# Side-chain changes in a nanobody against a Shinella MurR/RpiR regulator

The target was a MurR/RpiR family transcriptional regulator from Shinella, possibly a single domain of the full protein.

Target sequence: MEQPRDLAALKSAIASRLIALSDHHHRIARVAFERPEVIAFGTASSVAALFAVSPSTVIRLTKALGFVRFRDFRTLFREHLRRAAAGRRAIL

The binder was a 117-residue nanobody (VHH), numbered sequentially here rather than by an antibody scheme.

Starting design: QVQLVESGGGLVQAGDSLRLSCAASGRATRLPFAGWFRQAPGKERERVASINLRNGKIDYADSVKGRFTISRDNAKRTLYLQMNTLKPEDTAVYYCAALTMNFRLYWGQGTQVTVSS

Predicted starting complex, target first:
Amino acid sequence: MEQPRDLAALKSAIASRLIALSDHHHRIARVAFERPEVIAFGTASSVAALFAVSPSTVIRLTKALGFVRFRDFRTLFREHLRRAAAGRRAIL
Amino acid sequence: QVQLVESGGGLVQAGDSLRLSCAASGRATRLPFAGWFRQAPGKERERVASINLRNGKIDYADSVKGRFTISRDNAKRTLYLQMNTLKPEDTAVYYCAALTMNFRLYWGQGTQVTVSS
Repeated sequence: MEQPRDLAALKSAIASRLIALSDHHHRIARVAFERPEVIAFGTASSVAALFAVSPSTVIRLTKALGFVRFRDFRTLFREHLRRAAAGRRAIL
Repeated sequence: QVQLVESGGGLVQAGDSLRLSCAASGRATRLPFAGWFRQAPGKERERVASINLRNGKIDYADSVKGRFTISRDNAKRTLYLQMNTLKPEDTAVYYCAALTMNFRLYWGQGTQVTVSS
């Protein structure tokens, strides 16, 4: 049975250092998990401006996390927020 | 859907080498991230080495840098950890882990490595 993609395994992989991130990438990822709307409603350029990095840095993070394009990365966060807005809560 | 099975552990003396293997089986898609972790008695599990299988970037814990080498054989879907110049503080259960393209995190059951002085 296939479950929807969610943030939990990605967060765990980053926290355990299975995915090693640069300082810039780690700061972006931390904010993304705390404030998913930053990614969900952003662009590579708007995220880059927020963290004072180049848009190519954001694109490299996106690819390093396994996404082809920023919009695919953004879609994961949009799905997360849509699920939360529907009133559903993750309980274990 | 994916199983990871470690092998190659055992009892060795300080200074010896061991090579651990982690075979992936099941309906595995591409595994973009994989790595080796270890847990000594009474301690937290720690990352030993990790690899981004798309770009080849490797990262090692400081305590093993220069002594341990992670590698892979994509045809066999196997991840390796070559452990040289083993020390008693390397004694631990070693686990492999992998993240799938669908963001599922899998762990093996572990293989014991014991290094006597």

The site combined helices and loops from two main parts of the target: the N-terminal stretch from E2 to A20, and the segment from K63 to V68, with L76 nearby. All structures and binding changes below were computational predictions, not experimental observations. Each variant was built on the best design so far, the incumbent, and compared with it.

## D59S

In the model, D59S appeared to leave the nanobody no better or worse at binding the target. D59, in CDR2, had rested against target A20, which the shorter serine only grazed. Neither that contact nor the negative charge seemed to matter much, and D59 was kept.

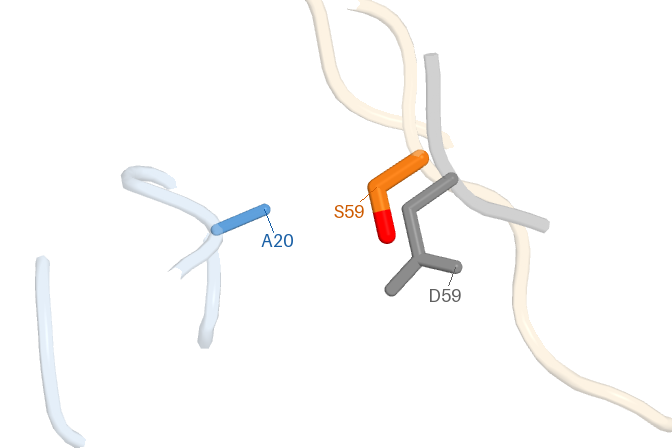
Close-up of D59S beside target A20, with the old side chain in gray, the new one in orange and target residues in blue. Each close-up shows one of several predicted models, with close polar atoms joined by dashes; the description keeps to bonds found in a majority of the models.

## R54K

R54K did not appreciably change predicted binding. In CDR2, R54 had lain against target G66 and hydrogen-bonded to its backbone. Lysine kept the charge but lost the bond and most of the contact, suggesting that this bond contributed little. The incumbent stood.

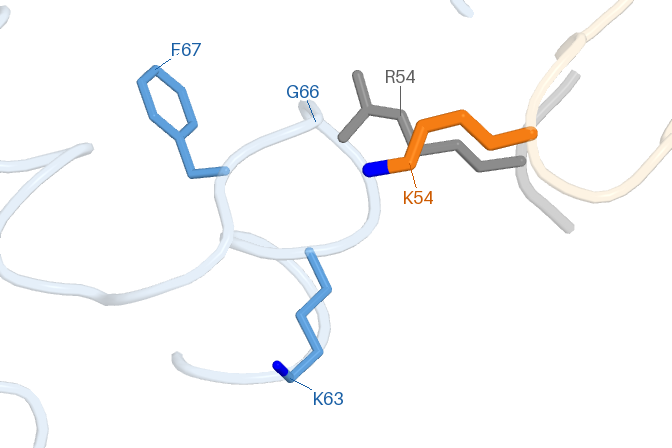
Close-up of R54K with target K63, G66 and F67.

## D59L

The D59L variant's modelled grip on the target was about as tight as before. Leucine only brushed target A20. Elsewhere, binder F103 gained a backbone hydrogen bond with target D6 but lost contact with target L10, and binder R47 moved away from the like charge of target R17. These and other shifts brought no net gain, so the change was dropped.

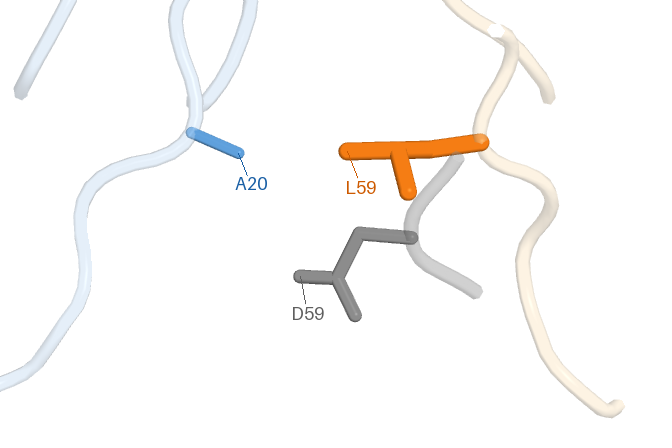
Close-up of D59L with target A20.

## L99F

Once L99F was introduced, the predicted interaction persisted essentially unaltered. L99, in CDR3, had sat against the target's helical A9 and A13. Phenylalanine kept those contacts and also reached target L10 and I19. This nonpolar patch evidently had room for a ring but did not reward it, and leucine stayed.

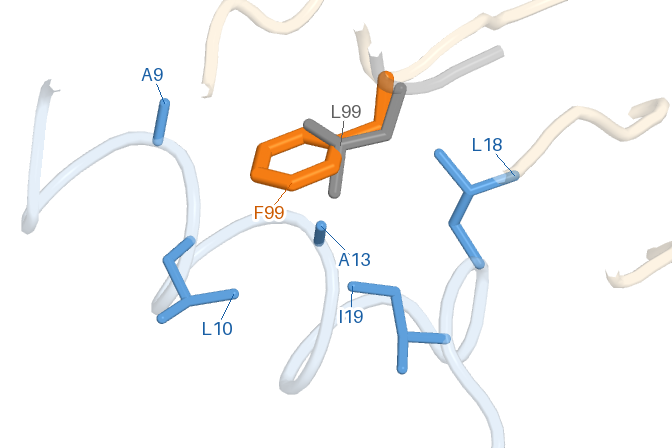
Close-up of L99F with target A9, L10, A13, L18 and I19.

## M101A

By the prediction, M101A probably left the nanobody binding more tightly. The CDR3 methionine had only skimmed target R5 and G66, and alanine retained just a faint contact with R5.

The larger differences lay elsewhere. Binder N52 gained a hydrogen bond to the backbone of target A64, and binder L99 reached target L18 and I19. Binder R47 drew away from target R17, while binder F37 left target S16. Removing methionine may have let the nanobody settle differently, although the contacts at 101 did not themselves explain the gain. This variant became the incumbent.

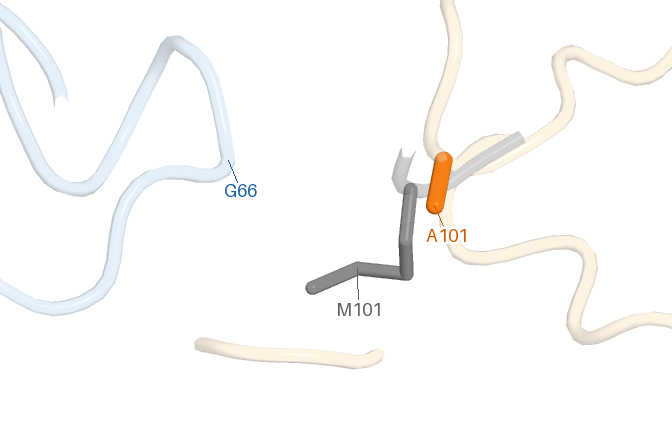
Close-up of M101A with target G66.

## F33V

Binding was computed for F33V, which hurt it severely. F33, in CDR1, had spanned both parts of the site, touching target L18 and I19 on one side and A64, L65 and G66 on the other. Valine reached only L18 and I19. CDR3 contacts suffered too, including the hydrogen bond from binder N102 to the backbone of target Q3. The ring probably served as a nonpolar bridge that valine was too short to provide, and F33 was retained.

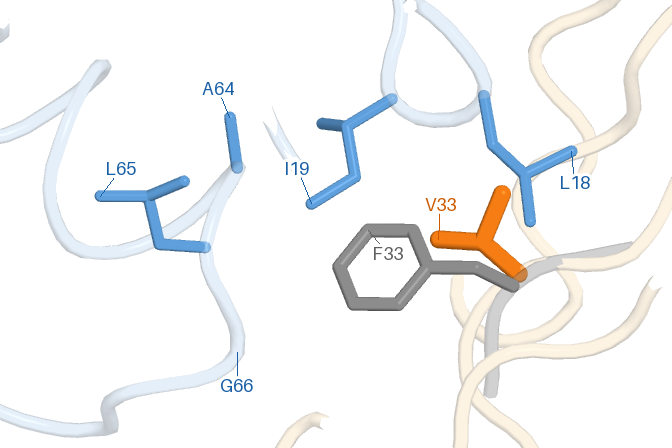
Close-up of F33V with target L18, I19, A64, L65 and G66.

## R104Q

In the model, R104Q appeared to make the nanobody neither a stronger nor a weaker binder. The CDR3 arginine had made only glancing contact with target Q3, whereas glutamine sat against it more fully. Closer contact at this polar edge seemed to be worth little, and the change was not adopted.

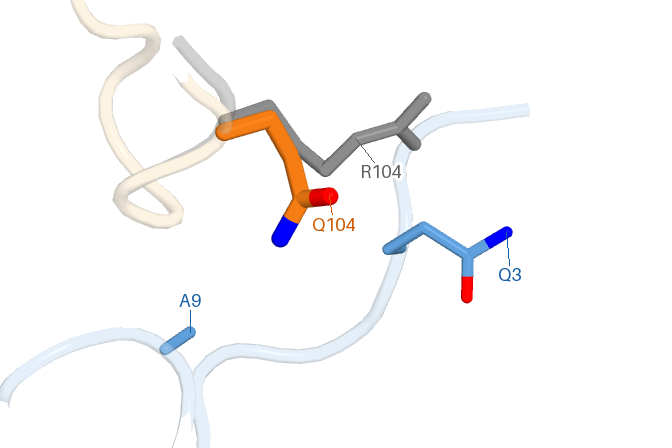
Close-up of R104Q with target Q3 and A9.

## G35P

G35P greatly weakened predicted binding. G35, in CDR1, had scarcely reached target L18. Proline pressed against that leucine, while binder L99 lost contact with target A13. So small a change in contacts did not account for the size of the loss. Proline restricts the backbone and lacks an amide hydrogen, so it may have strained the strand that supports the binding face. Glycine stayed.

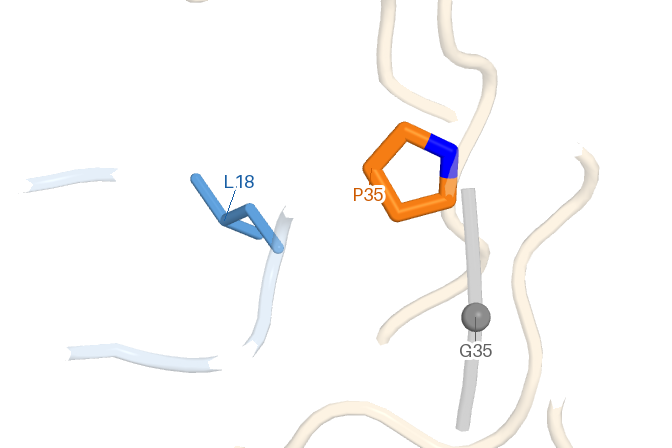
Close-up of G35P with target L18.

## L99Y

The L99Y variant's computed grip was far looser than the incumbent's. Leucine had been touching target A13, L18 and I19. Tyrosine lost L18 and picked up target A9 and L10, and the whole nanobody shifted on the target. Binder N52 and N102 lost their hydrogen bonds to the backbones of target A64 and Q3, respectively.

Phenylalanine had been tolerated here, so the hydroxyl may have been a poor fit for the nonpolar patch. That comparison was imperfect, because L99F was tested before M101A. The variant was discarded.

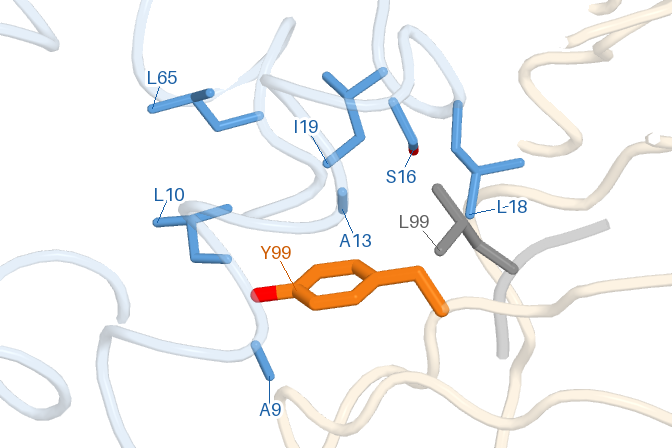
Close-up of L99Y with target A9, L10, A13, S16, L18, I19 and L65.

## L99R

Once L99R was introduced, the modelled interaction weakened. Arginine kept leucine's contacts with target A13 and L18 and added a hydrogen bond to target S12, but it lost target I19. Binder R47 also moved back toward target R17. The new bond probably could not repay the cost of placing a charge among nonpolar side chains. Leucine was again retained.

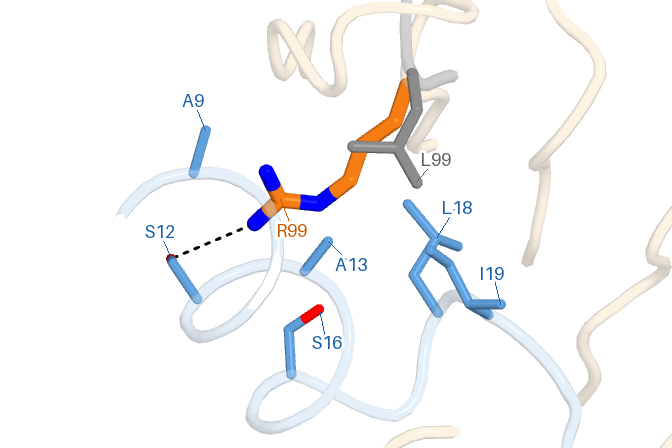
Close-up of L99R with target A9, S12, A13, S16, L18 and I19.

## A101R

A101R probably left the nanobody binding about as tightly, according to the prediction. Arginine, like alanine, made only marginal contact with target R5. Since this long side chain was tolerated, small size alone could not explain the earlier benefit of replacing methionine. A101 remained in the incumbent.

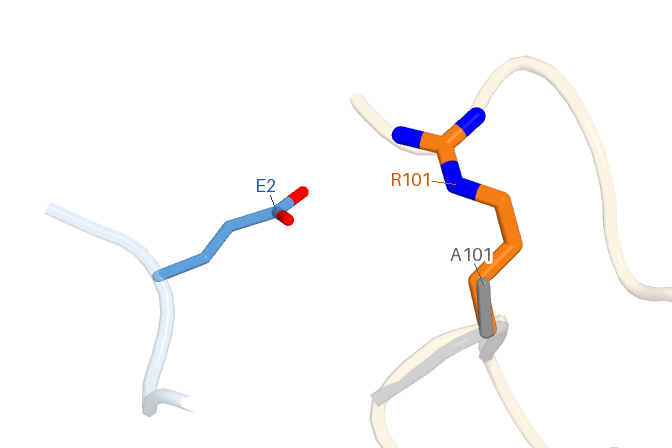
Close-up of A101R with target E2.

## A34M

Binding was modelled for A34M, which helped it. Alanine and methionine at this CDR1 position both lay at the very edge of contact with target L18, and the only new contact was between binder R47 and target A20. That offered little explanation. Methionine may have filled space within the nanobody and adjusted its neighbors, F33 among them. The variant became the incumbent, carrying A34M+M101A.

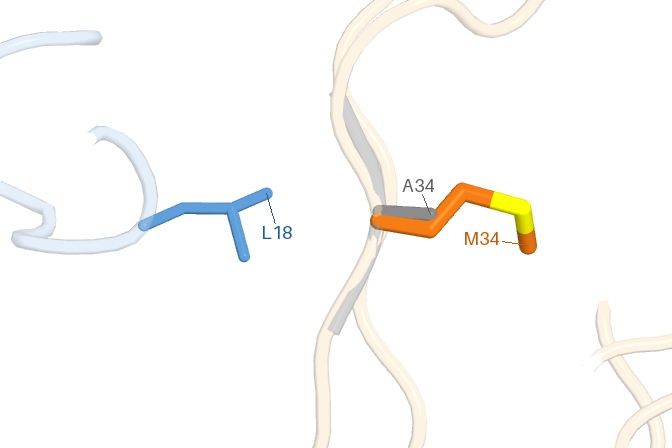
Close-up of A34M with target L18.

## R104Q

In the model, R104Q on the A34M+M101A background appeared to leave binding no better or worse. This time arginine already lay against target Q3, and glutamine did the same. The backbone of binder R45 gained a hydrogen bond to target R17, without evident benefit. R104 stayed.

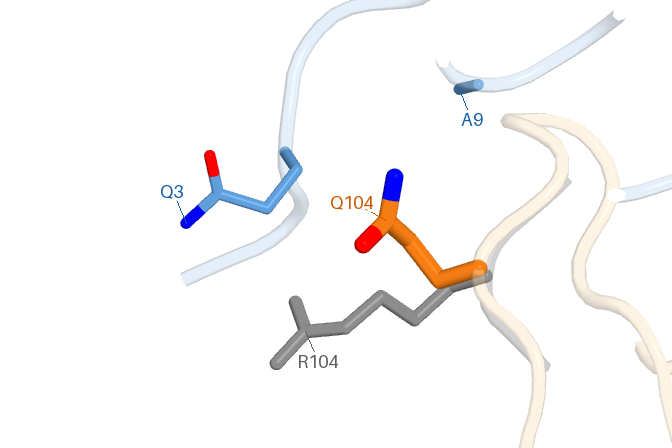
Close-up of R104Q with target Q3 and A9.

## P32N+N102R+F103L

Together, P32N+N102R+F103L improved predicted binding. In CDR1, P32 had made no steady contact with the target, whereas asparagine hydrogen-bonded to the backbone of target G66. Binder F33 also regained contact with G66.

In CDR3, N102 had hydrogen-bonded to target E2 and the backbone of Q3, and had lain against P4 and R5. Arginine gave up those bonds and only skirted the target's N-terminus. F103 had touched target R5, A9, L10, A13, L65 and F67, while the smaller leucine settled against D6, L10 and L76.

The new bond to G66 or the reseated CDR3 could have contributed, but no variant separated the changes. The gain came even though binder R47 again sat near the like charge of target R17. All three changes were carried forward.

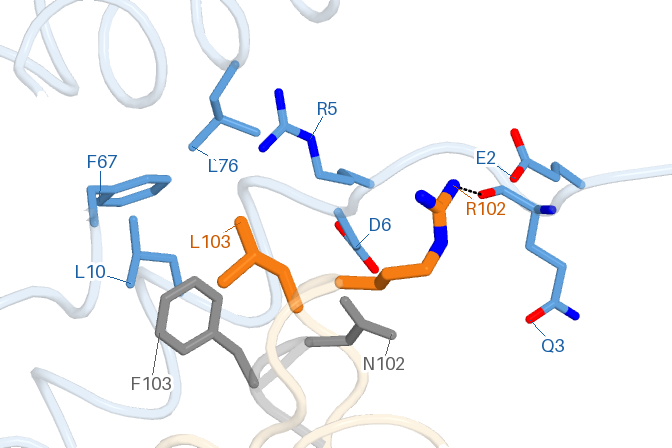
Close-up of F103L and N102R with target E2, Q3, R5, D6, L10, F67 and L76.

## S50T+D59E+R102K

The S50T+D59E+R102K variant's expected grip was no tighter or looser than before. In CDR2, threonine kept the contact with target L18 but lost the hydrogen bond that S50 had made to its backbone. E59 rested on target A20 as aspartate had, and K102, like arginine, hardly engaged the target. Binder L103 gained contact with target F67, while binder R47 lost a hydrogen bond to the backbone of target R17. These conservative changes may have been individually minor or may have offset one another. None was kept.

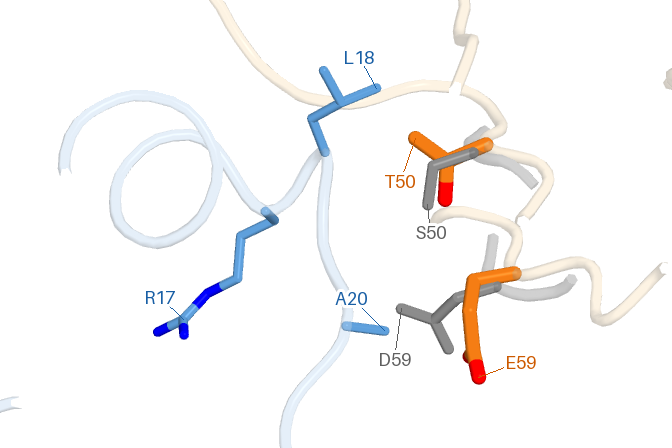
Close-up of S50T and D59E with target R17, L18 and A20.

## F33Y

Once F33Y was introduced, the computed interaction weakened. Tyrosine preserved the contacts with target L18 and I19 and hydrogen-bonded to the backbone of target A64, but lost phenylalanine's contacts with target L65 and G66. Binder L99 also lost target A9. As with valine, the close nonpolar fit against L65 and G66 was gone, and a hydrogen bond apparently could not replace it. F33 was retained.

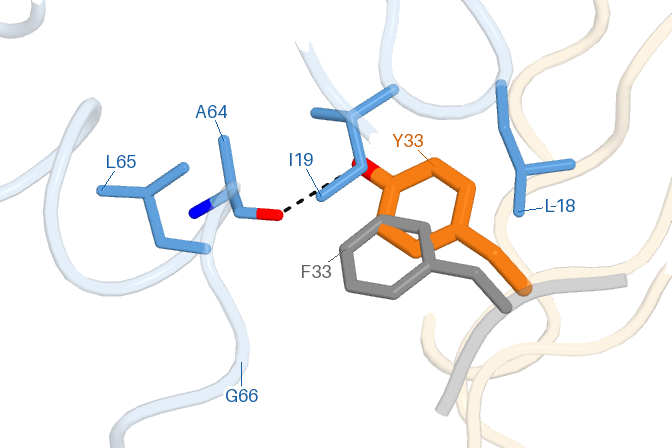
Close-up of F33Y with target L18, I19, A64, L65 and G66.

## The resulting design

The best design overall carried P32N+A34M+M101A+N102R+F103L. It was predicted to bind far better than the starting design, and its interface was modelled with confidence.

Final sequence: QVQLVESGGGLVQAGDSLRLSCAASGRATRLNFMGWFRQAPGKERERVASINLRNGKIDYADSVKGRFTISRDNAKRTLYLQMNTLKPEDTAVYYCAALTARLRLYWGQGTQVTVSS

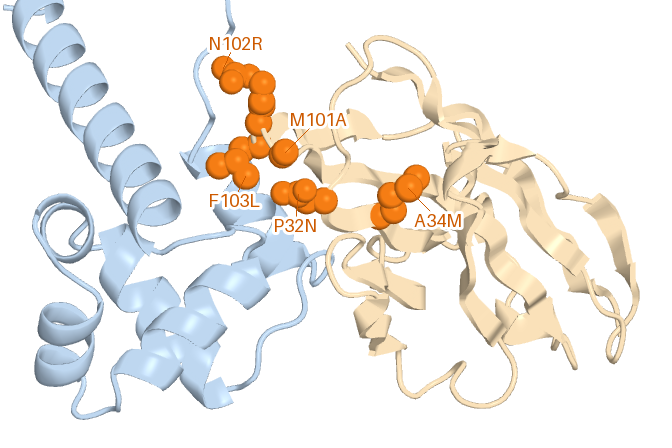
The whole final complex, with the target in pale blue, the binder in pale orange and side chains that differ from the start as orange spheres.

## What the predictions favored at this site

The predictions favored a nonpolar center built around target L18, I19 and L65. Phenylalanine at binder 33 bridged those residues and did better than valine or tyrosine. Binder 99 suited a nonpolar side chain against the target helix bearing A9 and A13, with leucine or, in the starting background, phenylalanine. Binder F37 lay against target S16 and L18, though it was never varied, and L103 met target L10 and L76.

Around this center, binder N32, R47 and S50 hydrogen-bonded to the backbones of target G66, R17 and L18, respectively, although none of these bonds was shown to be essential. Methionine was favored over alanine at binder 34, and alanine over methionine at 101, where arginine served about as well. N32, R102 and L103 were supported only as a set. Binder positions 54, 59 and 104 tolerated the replacements tried.

The predictions argued against proline at binder 35, against shortening the side chain at 33, and against putting a hydroxyl at 33 or a hydroxyl or charge at 99, even where doing so added a hydrogen bond.